Nanobody variants against a phosphoenolpyruvate–glycerone phosphotransferase

The target was phosphoenolpyruvate–glycerone phosphotransferase from Eubacteriales, possibly a single domain of it: MVGILLVSHVQSLADGVKELAKMIAPSVPIVAIGGLPDGSPGTDVERIFSGLNEVDQGDGVMIFMDLGSAVMSTEMALEFDPNEKHIMQNAPMVEGTIVAASAIQAGSTLEEACSLVESQRNVDKF

The starting nanobody, numbered sequentially rather than by an antibody scheme, was: EVQLVESGGGLVKPGGSLRLSCAASGRSISDFGMAWFRQAPGKEREFVSAISLSGNINYADSVKGRFTISRDNAKNSLYLQMNSLRAEDTAVYYCAANSRYRALRTPSVFDYWGQGTLVTVSS

Co-folded model of the target and the binder:
């Protein structure tokens, strides 16, 4: 099953997005990584890497991030053990996670879920 | 979609230098993770160097300290400065672009490729 990694500067934000996604996609593996090891806001490359390995079941990982500095930290974590099936998503964290989680719950492959997230990343709420 | 055209290849003696250029058109290279690959006769295409969207740079161990990747967004171009060239650096060098955000070491992740430019390092 494709996994979802959430990377935020704030642990409670990542946890909240995970909670929302689990309401509609209870079977989807989701790991929420936020903040520095001491609990303060920020990103930590080693925590991101550990979360990546925790959530990966062999079918790939979709990665959502809150801000641009999380992107830099995540890219560094990806280089620790490069895997072509670990893919960062250029999409709004909340909306993108929900689209991905719903698709994976329904049995989508990594490529199908990535394509769906890309196609819906700019959808208006109203 | 982006079109990539490499240039700057040629014949050079061992210990020499070359600078490869990759001119992009159609889209800005700032939208892509960019990489150089090379392929020697009878071998598989191998990773040389990459620069990610966030500016993270990686090199293959065999070229680290000798090659330098850079890009110039204003000229929409990627560069590879190759110093201290060796016979084993002889290959066709390819520029590649990836629109998905992932590790940039595997040829299969790249959506766009140039035609290649030949580098020959020979006495």
């Amino acid at each position: 099953m494709v996994g979802i990694l959430l990377v935020s500067h704030v642990q409670s934000l990542a946890d909240g997005v995970k909670e929302l996604a689990k309401m509609i996609a209870p079977s989807v593996p989701i790991v929420a990584i936020g903040g520095l090891p001491d609990g303060s806001p920020g990103t930590d490359v080693e925590r991101i890497f550990s979360g990546l390995n925790e959530v990966d079941q062999g079918d790939g990982v979709m990665i959502f991030m809150d801000l641009g500095s999380a992107v830099m930290s995540t890219e560094m974590a990806l280089e620790f053990d490069p895997n072509e099936k670990h893919i960062m998503q250029n999409a709004p964290m909340v909306e993108g996670t929900i689209v991905a989680a719903s698709a994976i719950q329904a049995g989508s492959t990594l490529e199908e879920a990535c394509s769906l997230v890309e196609s819906q990343r700019n959808v208006d709420k109203f | 979609e982006v079109q990539l055209v490499e240039s700057g290849g040629g014949l050079v003696k061992p210990g020499g230098s070359l600078r490869l250029s990759c001119a992009a058109s159609g889209r800005s290279i700032s939208d892509f993770g960019m990489a150089w690959f090379r392929q020697a006769p009878g071998k598989e295409r191998e990773f040389v160097s990459a620069i990610s969207l966030s500016g993270n740079i990686n090199y293959a161990d065999s070229v680290k300290g000798r090659f330098t990747i850079s890009r110039d967004n204003a000229k929409n171009s990627l560069y590879l400065q190759m110093n201290s060239l060796r016979a084993e650096d002889t290959a066709v060098y390819y520029c590649a672009a990836n629109s998905r955000y992932r590790a940039l070491r595997t040829p299969s992740v790249f959506d766009y490729w140039g035609q290649g430019t030949l580098v020959t390092v020979s006495s």

All structures and binding outcomes described here were computed, and none was measured.

The first design carried R102L in the binder's CDR3 and was a poorer predicted binder than the start. Arginine had hydrogen-bonded to the backbone of target E84 and rested against E84 and I87. The variant could not be placed reliably, but leucine's inability to make that bond was a plausible cause. The start remained the incumbent.

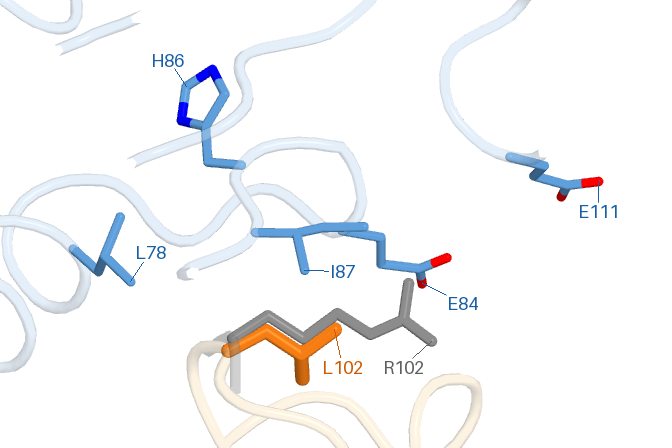
R102L, with the old side chain in gray, the new one in orange and target residues including E84, I87 and E111 in blue. Here and below, any dashes link polar atoms that lie close in one sampled model; a bond that most other predictions lack is treated as absent in the text.

R100K, also in CDR3, was predicted to be harmless but no help, and was not kept. Arginine had formed salt bridges with target E111 and E118 and lain against I87, whereas lysine only grazed I87 and M88. The contacts did not explain why this loss cost so little.

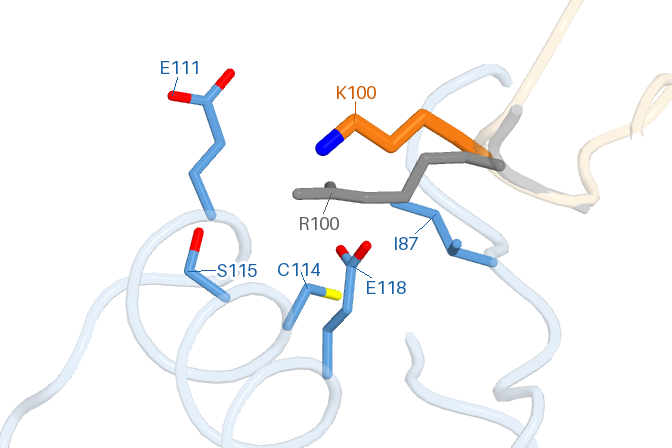
R100K beside target I87, E111 and E118.

With T106L in CDR3, the nanobody was predicted to bind far more tightly. Threonine had found no lasting partner, while leucine settled against the target loop of P82, N83 and E84, probably burying its larger nonpolar surface there. Binder R102 also gained a salt bridge to target E111, although binder R100 lost its contact with target I87 and its bridge to E118. This design became the incumbent.

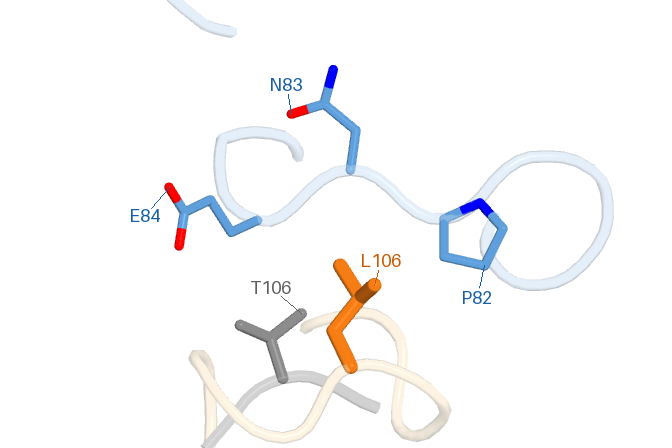
T106L beside target P82, N83 and E84.

Next door, R105Y was predicted to be very harmful. Arginine had held target E79 through a salt bridge and a backbone hydrogen bond while leaning on P82. No dependable arrangement emerged for the tyrosine variant, so the need for a positive charge opposite E79 could only be inferred.

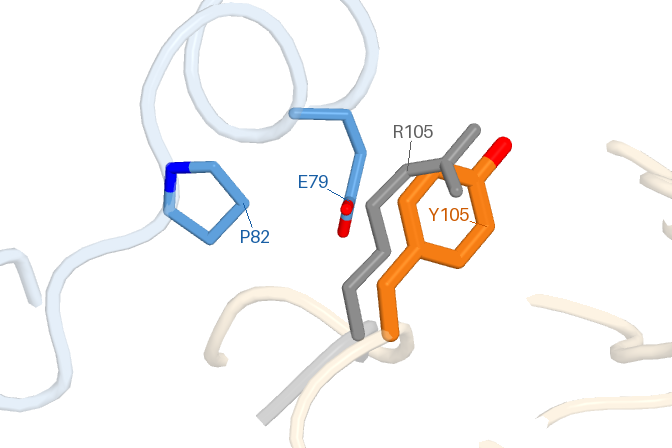
R105Y near target E79 and P82.

L106G gave a much poorer predicted binder. Glycine removed the side chain that had covered target P82, N83 and E84, and the nanobody's placement became uncertain. Added flexibility in CDR3 may have compounded the lost packing.

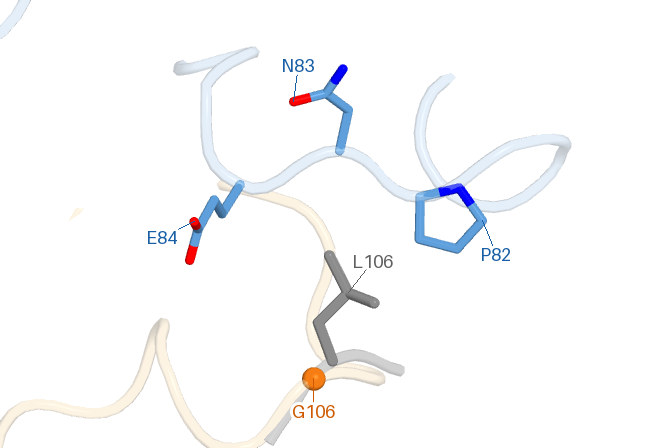
L106G at the target loop of P82, N83 and E84.

The CDR3 mutation V109S was predicted to be helpful. Valine had touched target E84, but serine made no persistent contact, and the salt bridge from binder R102 to target E111 disappeared. These losses did not account for the gain, though a small polar group may sit more comfortably near a glutamate. The incumbent now carried T106L and V109S.

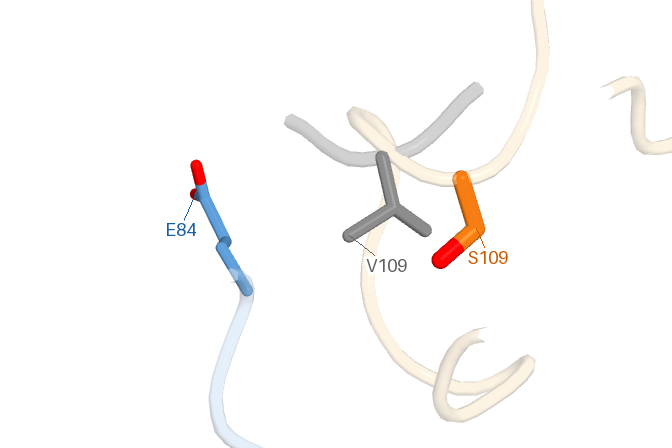
V109S near target E84.

In CDR2, L53W produced a design predicted to bind far more weakly. Leucine had only brushed E75 on a target helix, and the tryptophan variant had no trustworthy placement. The bulky ring may have crowded the helix or altered the shape of CDR2.

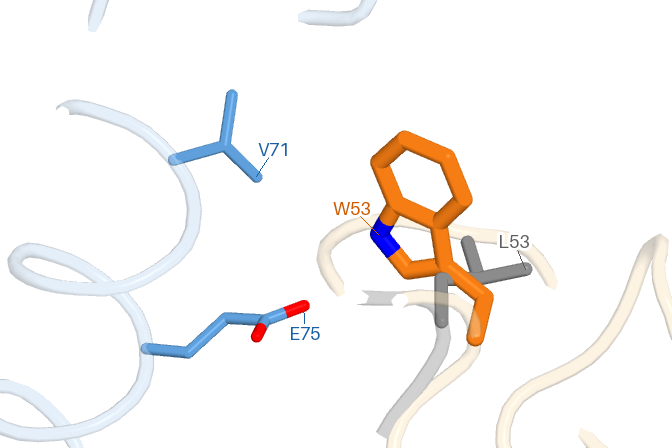
L53W near target V71 and E75, with the variant superimposed on the earlier design's pose.

The neighboring mutation S54P was predicted to be harmful. Serine had hydrogen-bonded to target E75 and touched M72. Proline lay against target V71 and E75 but had no hydrogen to donate, and binder N56 lost its bond to the backbone of target M72. Those losses apparently outweighed new contacts from binder R100 to target I87, S115 and E118.

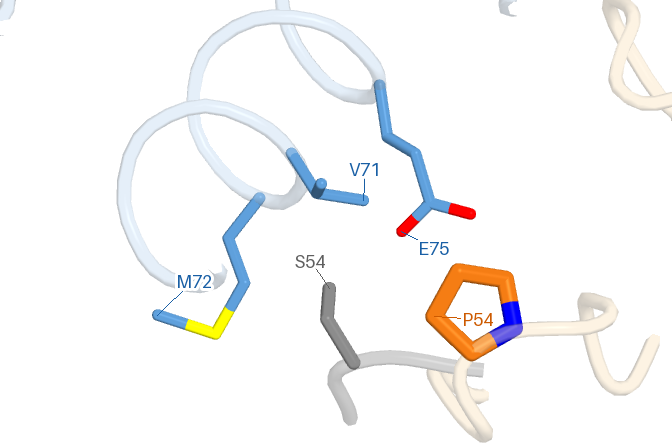
S54P beside target V71, M72 and E75.

Back in CDR3, L106H made a far poorer predicted binder. Where leucine had spanned target P82, N83 and E84, histidine scarcely met P82, suggesting that a flat, polar ring suited this patch badly despite its size. Elsewhere, binder R100 regained its salt bridge to target E118, and binder S54 lost contact with target M72.

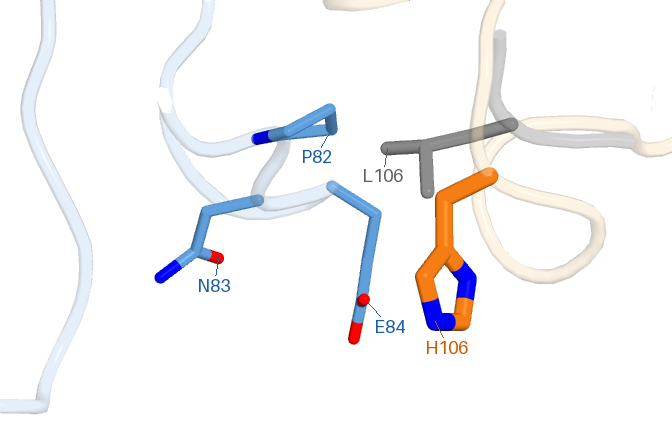
L106H alongside target P82, N83 and E84.

The design with S108F, further along CDR3, was predicted to bind much more weakly. Serine had nestled against target E84 and hydrogen-bonded to it. The variant's position was unresolved, but a large hydrophobic ring with no hydroxyl was probably a poor partner for the carboxylate.

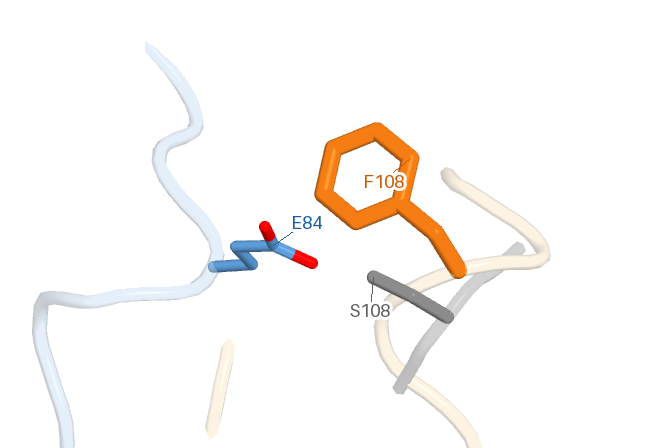
S108F beside target E84.

R102P was predicted to be strongly harmful. Proline still touched target E84 but lost arginine's hydrogen bond to that residue's backbone and its contact with I87. The backbone of binder R105 also let go of target E79, hinting that proline's rigid ring had disturbed the loop beyond the mutated site.

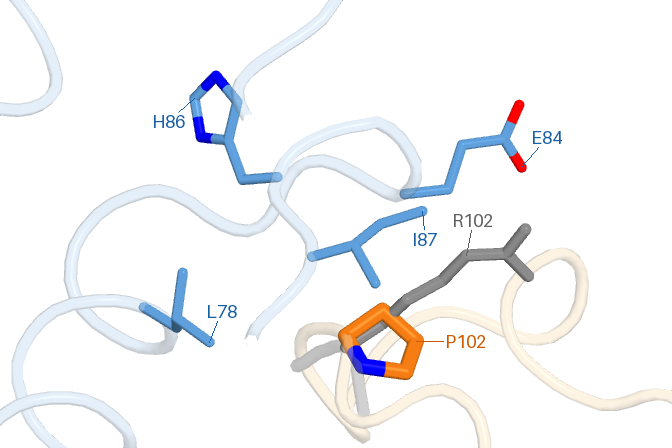
R102P among target L78, E84, H86 and I87.

S54I yielded a poorer predicted binder. Isoleucine spread across target V71, M72 and E75, and contacts appeared elsewhere, including a hydrogen bond from binder Y101 to target N90. As with proline, however, serine's bond to target E75 vanished, along with the bond from binder N56 to target M72. Extra packing seemed an inadequate substitute for these polar links.

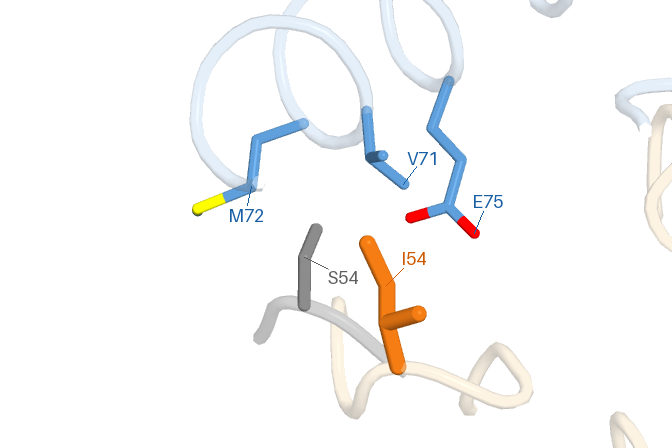
S54I alongside target V71, M72 and E75.

Predicted binding was essentially unchanged by Y101W in CDR3. Both residues rested on M88, in a target strand, and made a backbone-to-backbone hydrogen bond with it, although tryptophan lacked tyrosine's contact with target N90. A main-chain bond can survive a side-chain swap, which may explain the tolerance. The incumbent kept tyrosine.

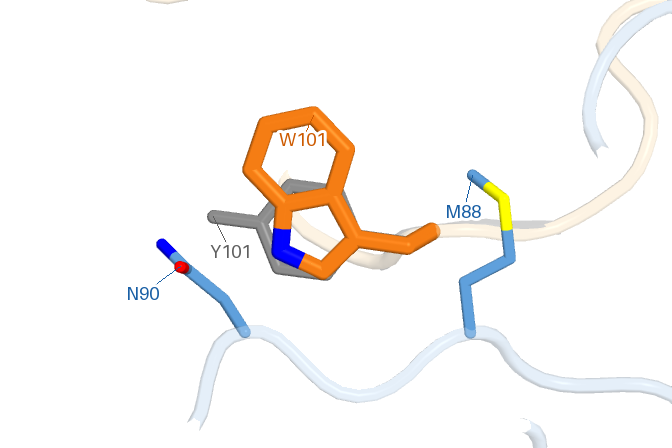
Y101W near target M88 and N90.

The reversion L106T left the nanobody predicted to bind more weakly. Threonine reached target P82 but not N83 or E84, and binder R105 lost its salt bridge to target E79. Binder R100 recovered contacts with target I87 and E118, yet leucine's longer nonpolar reach appeared to matter more.

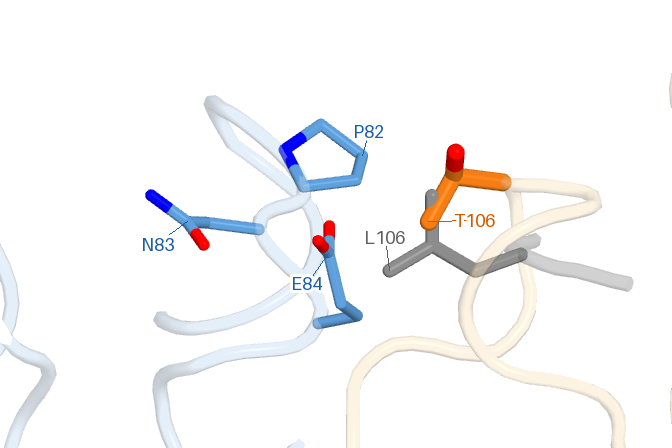
L106T next to target P82, N83 and E84.

In CDR2, L53T was predicted to be harmful. Both side chains only skimmed target E75, so their own contacts offered no explanation. Binder S54 lost its packing against target M72, while binder R100 gained contacts with target I87, S115 and E118. Taken with the tryptophan result, this suggested that leucine helped to shape CDR2.

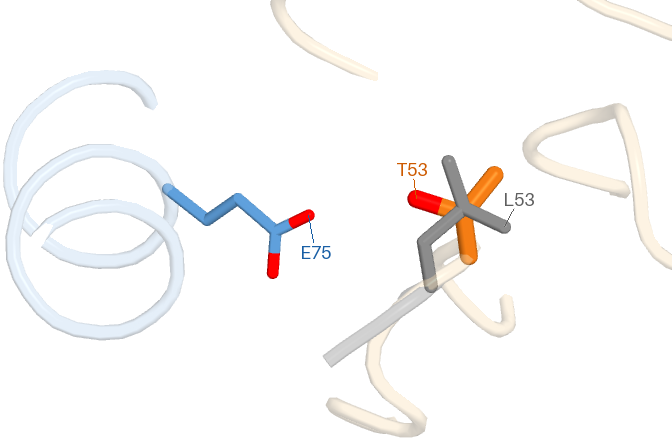
L53T near target E75.

N58F, also in CDR2, gave a much better predicted binder. Asparagine had hardly reached target E79, whereas phenylalanine lay against it, plausibly along the nonpolar stem that even a glutamate offers. The backbones of binder L53 and S54 gained hydrogen bonds to target E75, as though the whole loop had seated more closely. Binder R100 regained contact with target I87, and binder Y101 left target N90. N58F joined T106L and V109S in the incumbent.

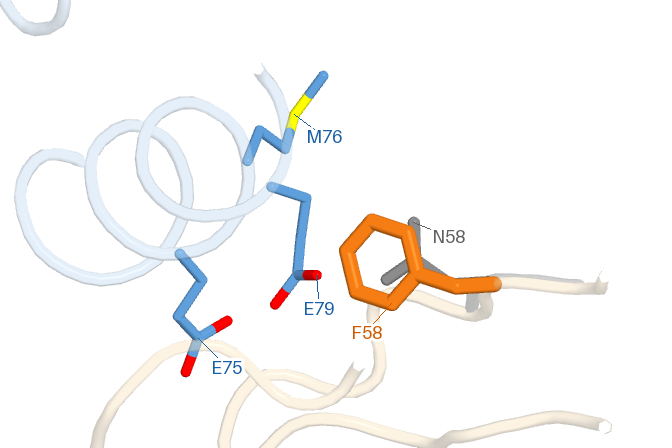
N58F beside target E75, M76 and E79.

With R105H in CDR3, the design was predicted to bind far more weakly. Histidine preserved the backbone hydrogen bond to target E79 and the packing against E79 and P82, but an ordinary hydrogen bond replaced the salt bridge. Since histidine is mostly neutral, this pointed to charge, as tyrosine had. Binder R100 also lost contacts with target I87, C114 and S115, while binder Y101 returned to target N90.

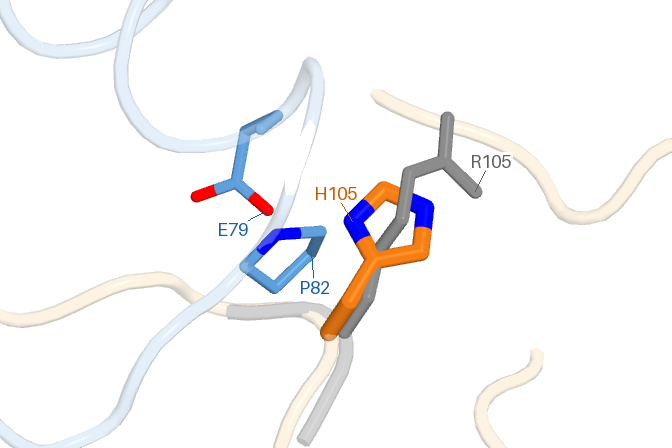
R105H beside target E79 and P82.

R100K, now made in the incumbent with its three mutations, was predicted to be harmful. Arginine had bridged to target E111 and E118, hydrogen-bonded to S115 and touched I87 and C114, while lysine held nothing steadily. Binder L53 and Y101 also lost contacts with target E75, although binder F58 gained one with target M76. The same mutation had been neutral at the start, perhaps because arginine was less extensively engaged there.

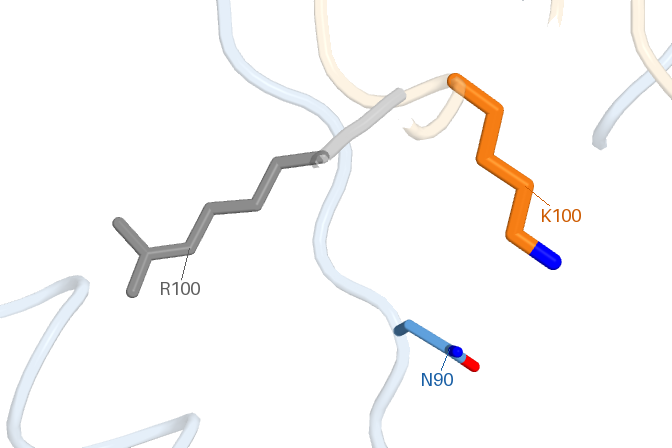
R100K with target N90, showing the old binder superimposed on the new pose.

The best design overall carried N58F, T106L and V109S and was a far better predicted binder than the start: EVQLVESGGGLVKPGGSLRLSCAASGRSISDFGMAWFRQAPGKEREFVSAISLSGNIFYADSVKGRFTISRDNAKNSLYLQMNSLRAEDTAVYYCAANSRYRALRLPSSFDYWGQGTLVTVSS

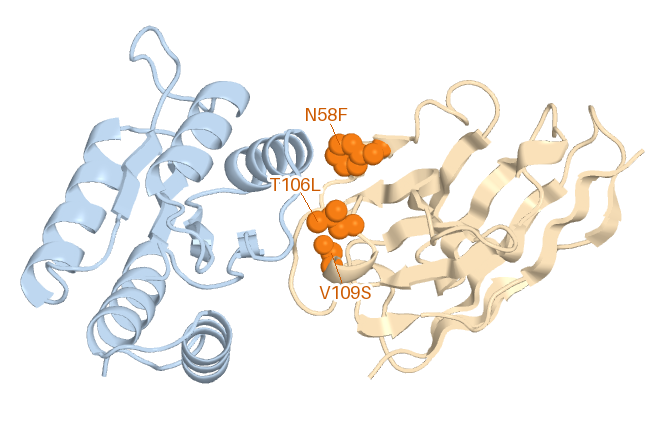
The final complex, with the target in pale blue, the binder in pale orange and side chains that differ from the start as orange spheres.

The predictions favored a binder that met this acidic surface with positive charges and hydrogen-bond donors, supported by well-placed nonpolar groups. In CDR2, that meant small polar residues, S52, S54 and N56, around target E75, with leucine at binder position 53 and phenylalanine at 58 against target E79. In CDR3, it meant arginine at 100 for target E111 and E118, at 102 for the backbone of target E84, and at 105 for target E79. Binder position 106 did best with leucine across the target's P82 to E84 loop, and serine was preferred at binder positions 108 and 109. Either tyrosine or tryptophan served at binder position 101, where the backbone paired with target M88.

The predictions argued against replacing those arginines, putting proline at binder positions 54 or 102, or placing large aromatic rings at 53 or 108. They also disfavored a small or polar residue at 106, and trading a hydrogen bond to a target glutamate for hydrophobic bulk.